# Designing a minibinder against PatD

The target was the bacterial heterocyst frequency control protein PatD.

Target sequence: MNAAGRWQGKSMTQFESCEQMPTLPPEYFQTYQQLQQQVTEVSQAIAENKNSASLKATVADLQTFFQTHVWILDLDELDPAVAHQVQSFNVEIDKQLRLLSMDVMFLHAAKQATTTEQRLNHMRDRLTLLLRYCHGLLENR

Starting minibinder: SPRANRKLMKYALLQIEDLVAAIKQLSDPEQKEPFREHGEEVFARILELARLNAEALGHPDPADEAIVRAAARYLKELEAQ

Predicted complex (target, then binder):
Amino acid sequence: MNAAGRWQGKSMTQFESCEQMPTLPPEYFQTYQQLQQQVTEVSQAIAENKNSASLKATVADLQTFFQTHVWILDLDELDPAVAHQVQSFNVEIDKQLRLLSMDVMFLHAAKQATTTEQRLNHMRDRLTLLLRYCHGLLENR
Amino acid sequence: SPRANRKLMKYALLQIEDLVAAIKQLSDPEQKEPFREHGEEVFARILELARLNAEALGHPDPADEAIVRAAARYLKELEAQ
Repeated sequence: MNAAGRWQGKSMTQFESCEQMPTLPPEYFQTYQQLQQQVTEVSQAIAENKNSASLKATVADLQTFFQTHVWILDLDELDPAVAHQVQSFNVEIDKQLRLLSMDVMFLHAAKQATTTEQRLNHMRDRLTLLLRYCHGLLENR
Repeated sequence: SPRANRKLMKYALLQIEDLVAAIKQLSDPEQKEPFREHGEEVFARILELARLNAEALGHPDPADEAIVRAAARYLKELEAQ
């Protein structure tokens, strides 16, 4: 008999998983690391005074990455508590990315320096929140 | 995959909705044109994704067609602004 399954599948593995299951699987973790890096690249482009066309392209790259690597993730394979946390963060990230995309559209249309600076300030606020959300997921809580 | 493409179509639908809300804040016609142009680009992506799904399935999918119709309504509103 010695059914390895009795020790492997029944009680101890399930209850021990709290320490081993709060974290994202490696492929999910790597995806959010890449997302965080692309958010940082937008922040850096603003700090380097890149023009509006360059900022628009960089934001478009970020949004495309989110759509194709994050938005489409199948959360059903995750532990339900982790999936709920990931989904909650993804909803907030989505909201901020869509607002960021509109900010850069307005920045690109802007004709006055005061309007341009106002839009840049809005973008900086969005990027701060986005970095906080990525950090929250990457903390393995 | 058709499921992944539908998620992308739903995201794109939200993008067009956002453009409609944003363009209403503008009064200068010159400032509005980039928003209309972007809406057309997004709508073209929705159509292409729906086409790819129909090809993969061998027939149009009613859920995809509903997204296309909703996007077309928003694009019409965007153009009217």

All structures and binding effects described here came from computation, not measurement.

## A22S/L26S/Q31D/P34L

The A22S/L26S/Q31D/P34L mutant was predicted to bind far more weakly than the starting design, which remained the working design. Binder Ala22 in helix 1 and Leu26 in the following loop had rested against target Phe106. In helix 2, Gln31 had hydrogen-bonded to the backbone of target Ala109, and Pro34 had grazed target Met105. The mutant could not be placed reliably. Serines may cover an aromatic ring poorly, but no single change could be blamed.

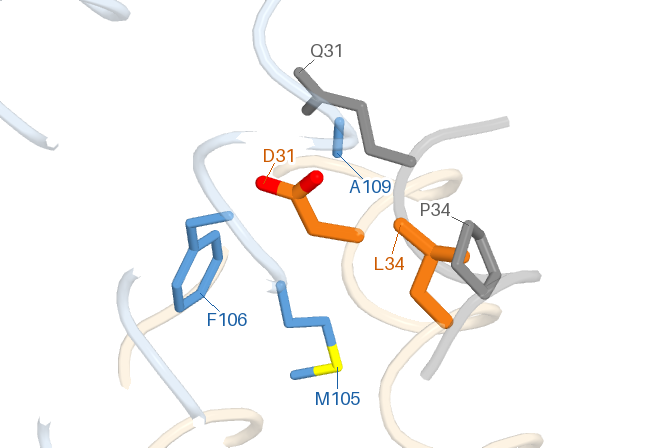
Q31D and P34L near target Met105, Phe106 and Ala109, with old side chains gray, new ones orange and target residues blue. Here and below, any dashes link polar atoms that lie close in one sampled model; a bond that most other predictions lack is treated as absent in the text.

## Q15K

On its own, Q15K appeared to disfavor predicted binding strongly. Binder Gln15, in helix 1, had hydrogen-bonded to target Gln67, and with lysine there was no dependable model of the complex. An amide can both donate and accept hydrogen bonds, whereas lysine only donates and brings a charge that may have suited this spot poorly.

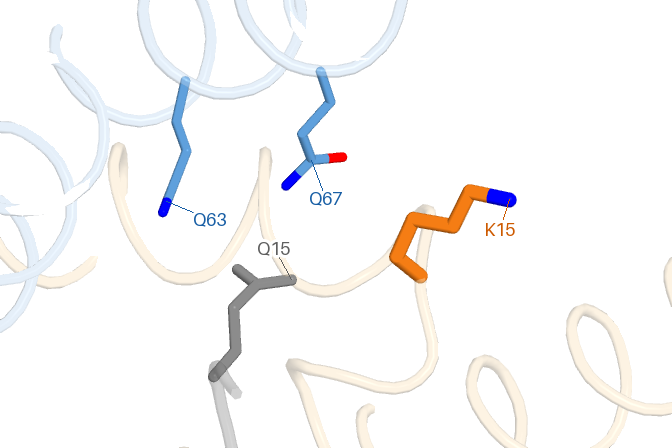
Q15K laid onto the earlier design's pose, with target Gln63 and Gln67.

## A22K

Modelled binding with A22K worsened sharply. The binder's small Ala22 had sat against target Phe106, and the lysine mutant found no convincing binding mode. A long, charged side chain was probably hard to accommodate so close to the ring.

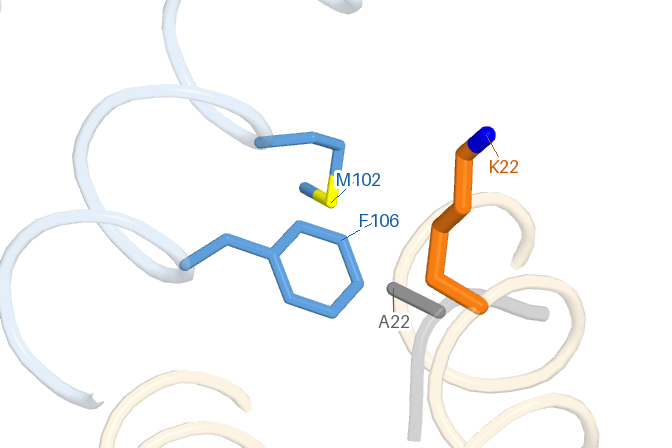
A22K beside target Met102 and Phe106.

## Y11F

The Y11F mutant lost predicted strength against the working design. Binder Tyr11, in helix 1, had lain among target Gln63, Phe66, Gln67 and Trp71, hydrogen-bonding to Gln63. Phenylalanine touched only target Gln67 and Asp94, and a new contact between binder Pro34 and target His108 did not compensate. The hydroxyl seems to have helped seat the ring.

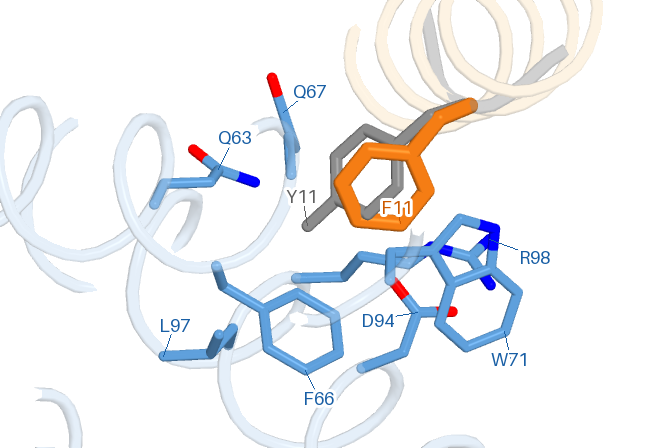
Y11F with target Gln63, Phe66, Gln67, Trp71 and Asp94.

## A4D

By itself, A4D was predicted to favor binding, and this mutant became the working design. Near the start of binder helix 1, Ala4 had only brushed target Ile72, while aspartate made fuller contact. Binder Lys7 gained a hydrogen bond to the backbone of target Trp71, although binder Gln15 lost its bond to target Gln67. Aspartate often stabilizes the first turn of a helix, which may have helped settle this end.

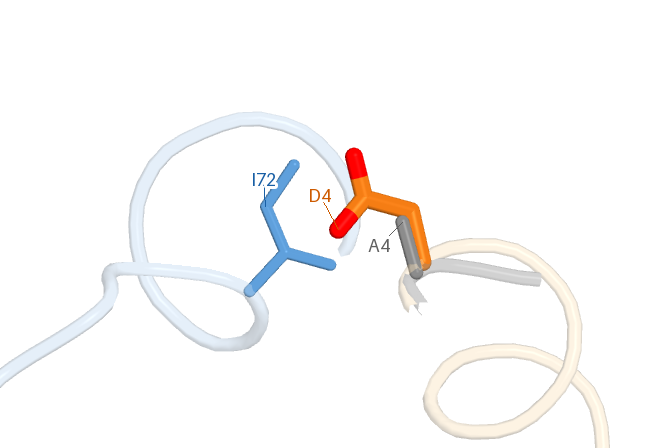
A4D next to target Ile72.

## K7E/L14F/D18E/F35M

Computed binding with K7E/L14F/D18E/F35M fell steeply, and no trustworthy complex emerged. Binder Lys7 had hydrogen-bonded to target Trp71, while binder Leu14 and Asp18 had met target Arg98, the aspartate through a salt bridge. In helix 2, binder Phe35 had covered target Met105 and Phe106. The changes disturbed both ends and the middle of the interface, so their effects could not be separated.

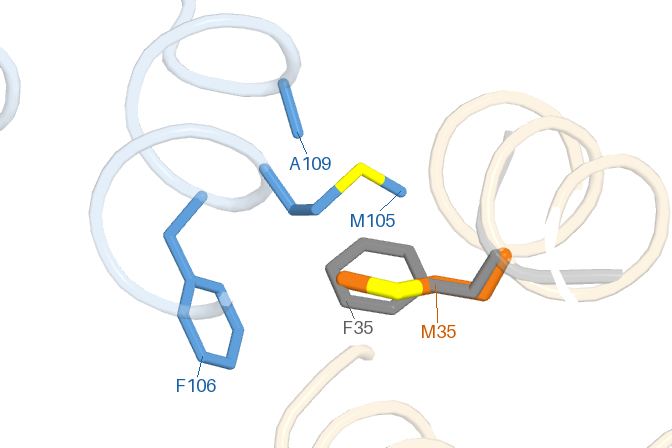
F35M laid onto the earlier design's pose, with target Met105, Phe106 and Ala109.

## D18Y/L19M

The interaction made by D18Y/L19M was predicted to be much weaker than the working design's. In binder helix 1, Tyr18 still leaned on target Arg98 but lacked the aspartate's salt bridge and its contact with target Met102. Binder Met19 touched that methionine as leucine had. New hydrogen bonds joined binder Tyr11 and Gln15 to target Arg98 and Ser101, respectively, while the backbone of binder Lys7 let go of target Trp71. Losing the charge pair was a plausible cause, though it was not isolated.

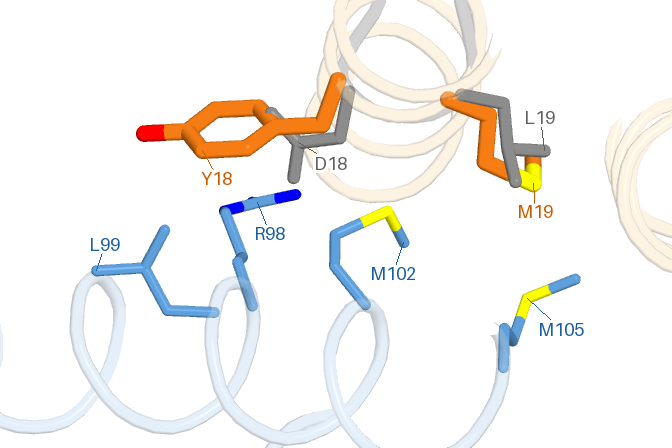
D18Y and L19M with target Arg98, Met102 and Met105.

## R3K/D4V/D18Y/F35L

Taken together, R3K/D4V/D18Y/F35L appeared highly unfavorable for predicted binding. Binder Arg3 had hydrogen-bonded to the backbone of target Ile72, with binder Asp4 against its side chain. Both were replaced, along with the acid facing target Arg98 and the ring covering target Met105 and Phe106. The mutant's position on the target was too uncertain to show which loss mattered.

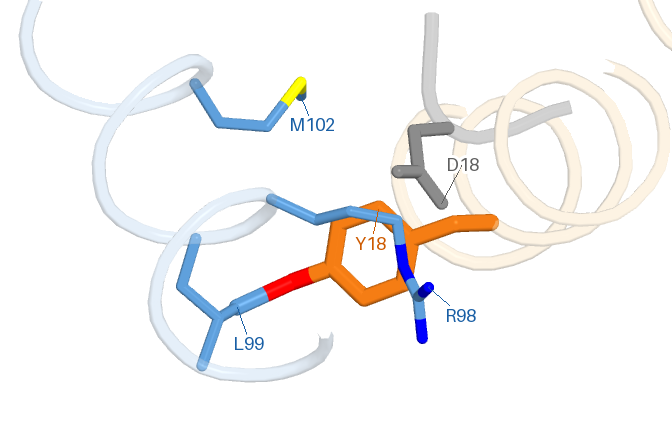
D18Y near target Arg98, Leu99 and Met102.

## D4A/L8I/Y11W/L57R

Predicted binding with D4A/L8I/Y11W/L57R worsened greatly. In the working design, binder Tyr11 hydrogen-bonded to target Gln63 and Asp94; tryptophan made neither bond and touched only Gln63 and Gln67. Binder Leu8 had nestled against target Gln67 and Ile72, whereas isoleucine merely skimmed Gln67 and Thr68. Binder Ala4 still reached target Ile72, and position 57 in helix 2 made no lasting contact either way. The poorer fit at positions 8 and 11 probably contributed.

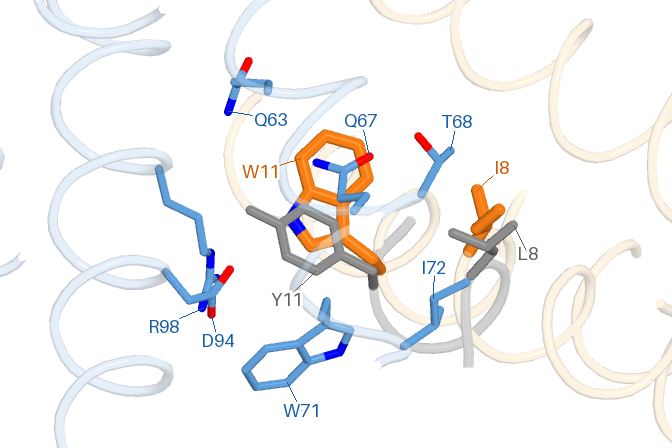
Y11W and L8I with target Gln63, Gln67, Thr68, Ile72 and Asp94.

## L8F/L19F

The L8F/L19F mutant lost a great deal of predicted strength and could not be positioned with confidence. These leucines of binder helix 1 had fitted against target Gln67 and Ile72 (Leu8) and target Met102 (Leu19). Phenylalanine is also hydrophobic, but its rigid ring may have been too bulky at one or both sites.

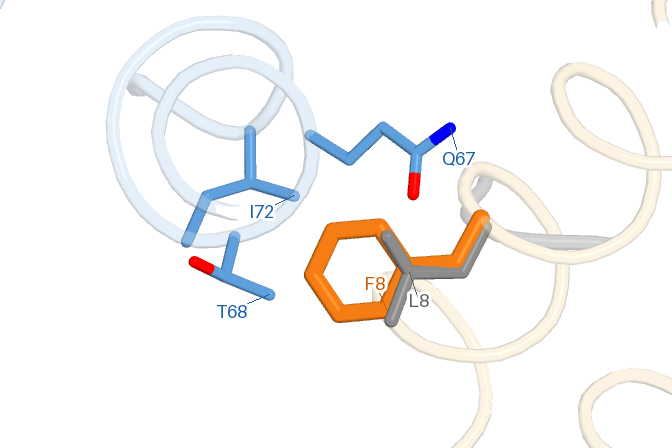
L8F beside target Gln67, Thr68 and Ile72.

## P34V

Taken alone, P34V was computed to disfavor binding heavily. In binder helix 2, valine grazed target Met105 as proline had, and just reached target His108. Farther away, binder Lys7 lost its hydrogen bond to the backbone of target Trp71, and binder Tyr11 parted from target Arg98. The local contacts did not explain so large a drop.

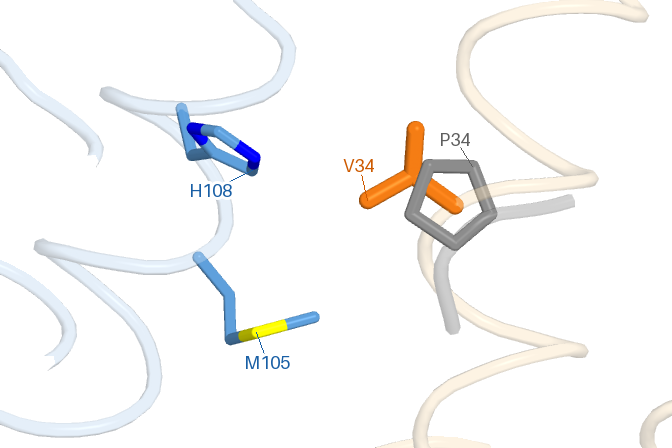
P34V with target Met105 and His108.

## A22L

Modelled binding with A22L deteriorated badly, leaving no credible arrangement of the two chains. Leucine might seem a natural partner for target Phe106, which binder Ala22 had touched. Yet it fared as lysine had, suggesting that size mattered here and that hydrophobicity could not make up for it.

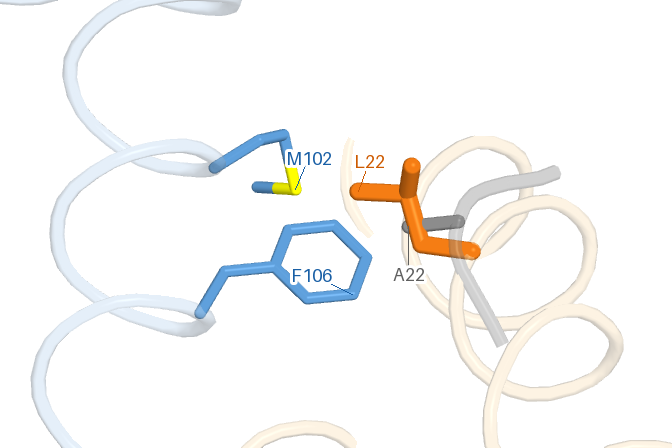
A22L facing target Met102 and Phe106.

## D18E/F35L

The D18E/F35L interaction was predicted to be far weaker than the working design's, and its geometry was unresolved. Glutamate kept the charge of binder Asp18 but added length opposite target Arg98. Leucine offered less surface than binder Phe35 to target Met105 and Phe106. Both changes were conservative, so at least one site seemed sensitive to exact shape.

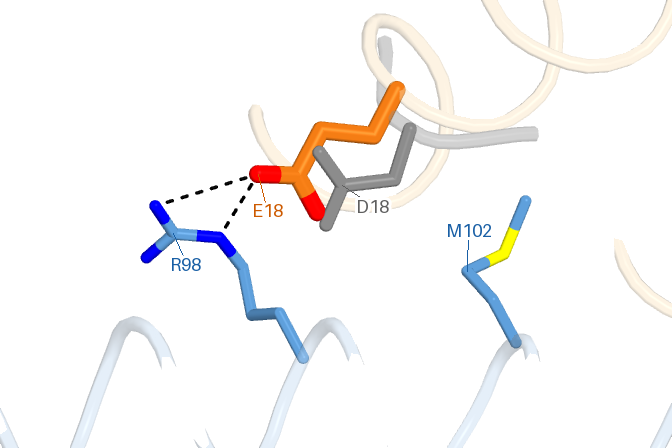
D18E with target Arg98 and Met102.

## R3M/A22Y

As a pair, R3M/A22Y appeared to disfavor predicted binding strongly. Binder Tyr22 reached target Met102 as well as Phe106, and binder Gln15 regained its bond to target Gln67. However, binder Met3 made no stable contact where arginine had bonded to the backbone of target Ile72, and binder Lys7 lost its hydrogen bonds to target Trp71. Either the missing arginine or the bulky tyrosine could have unseated the start of helix 1.

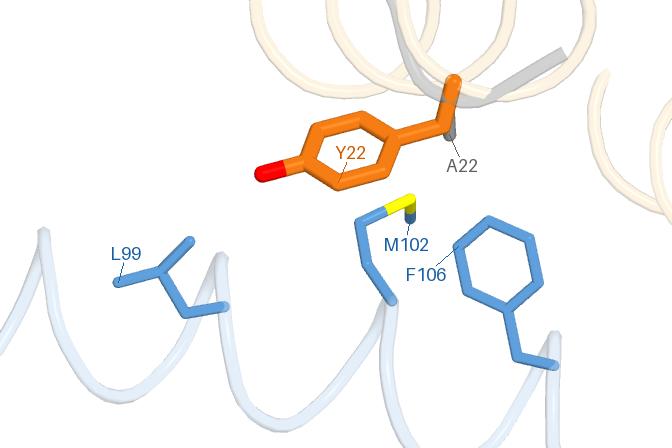
A22Y with target Leu99, Met102 and Phe106.

## Q31E/R69E

Predicted binding with Q31E/R69E improved, and the working design took on both changes. Binder Glu31 stayed against target Ala109 but gave up glutamine's hydrogen bond to its backbone, and the backbone of binder Lys7 lost its bond to target Trp71. Position 69, in binder helix 3, had no persistent target contact before or after. The contacts did not account for the gain, though a more negative binder may have suited a site bearing target Arg98 and Lys111.

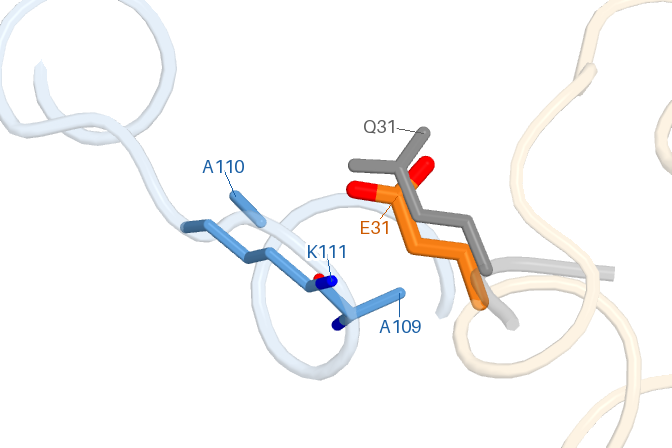
Q31E near target Ala109, Ala110 and Lys111.

## D18S/L19I

The D18S/L19I mutant was computed to bind much less strongly than the working design. Binder Ser18 hydrogen-bonded to target Arg98 in place of the salt bridge, while binder Ile19 kept leucine's contact with target Met102. Binder Lys7 recovered its backbone bond to target Trp71, but binder Tyr11 lost touch with target Asp94 and Arg98. A neutral hydroxyl was probably a poor substitute for the acid, although isoleucine may have shared the blame.

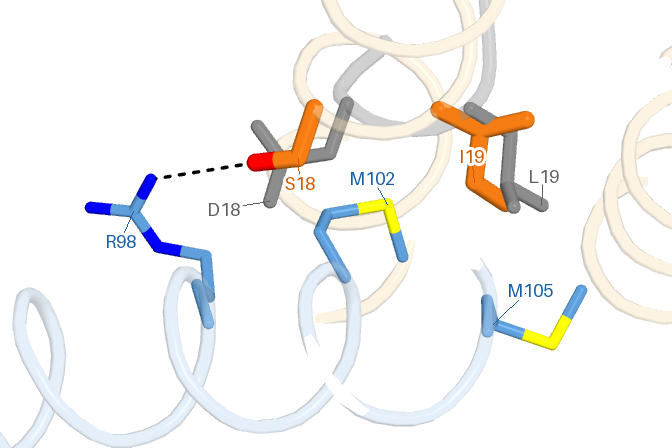
D18S and L19I with target Arg98, Met102 and Met105.

## L14R/A22G/P34V/H38E

In combination, L14R/A22G/P34V/H38E was predicted to favor binding, and all four changes entered the working design. Binder Leu14 had only skimmed target Arg98; arginine lay against it, despite the like charge, and formed a salt bridge with target Asp94. In helix 2, binder Glu38 kept histidine's contact with target Met105 and added a salt bridge to target Lys56.

Binder Gly22 made only glancing contact with target Met102 and Phe106, and binder Val34 now met target Ala109. Binder Leu19 shifted from target Met102 to Met105, binder Phe35 gained target Met102, and binder Glu31 bonded to the backbone of target Lys111. The new charge pairs offered a likely explanation, but neither was tested separately. P34V had been very unfavorable alone, so it either depended on the other changes or was outweighed by them.

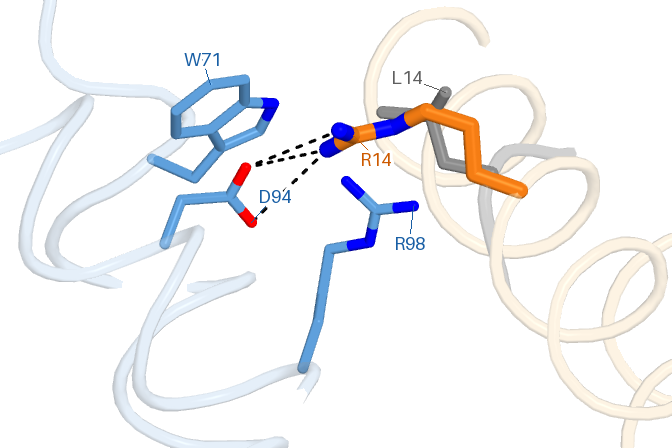
L14R with target Trp71, Asp94 and Arg98.

## A4D/L14R/A22G/Q31E/P34V/H38E/R69E

This accumulated set of changes gave the best design overall, with a confidently modelled interface and far better predicted binding than the start.

Final minibinder: SPRDNRKLMKYALRQIEDLVAGIKQLSDPEEKEVFREEGEEVFARILELARLNAEALGHPDPADEAIVEAAARYLKELEAQ

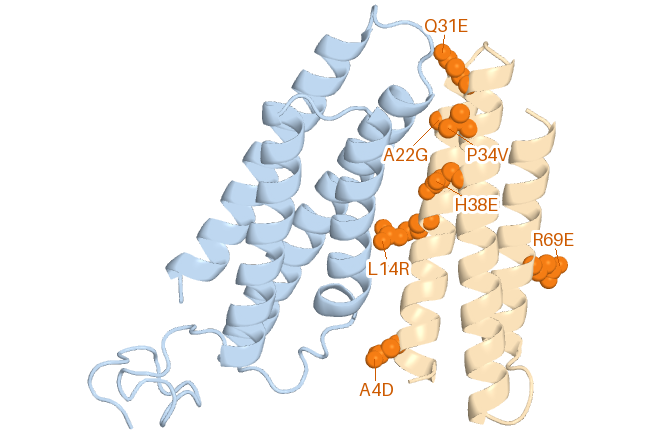
The final complex, with the target pale blue, the binder pale orange and side chains that differ from the start shown as orange spheres.

At one end of the site, the predictions favored tyrosine at binder position 11, with its ring against target Phe66 and Trp71 and its hydroxyl able to reach Gln63 and Asp94. Binder Asp4, Lys7 and Leu8 gathered around target Ile72. In the middle, they favored complementary charges: binder Asp18 against target Arg98 and, on the evidence of a combined mutant, binder Arg14 against target Asp94 and binder Glu38 against target Lys56.

At the other end, the favored design covered target Met102, Met105 and Phe106 with hydrophobic binder residues Leu19, Leu26 and Phe35, and set the binder's acidic Asp28, Glu30 and Glu31 around target Lys111. Binder position 22 did best as alanine or glycine. The predictions argued against larger side chains there, against lysine at 15 and against removing the Tyr11 hydroxyl. Every mutant that replaced binder Leu8, Asp18, Leu19 or Phe35 also fared far worse, even with similar residues, although those changes were never tested alone.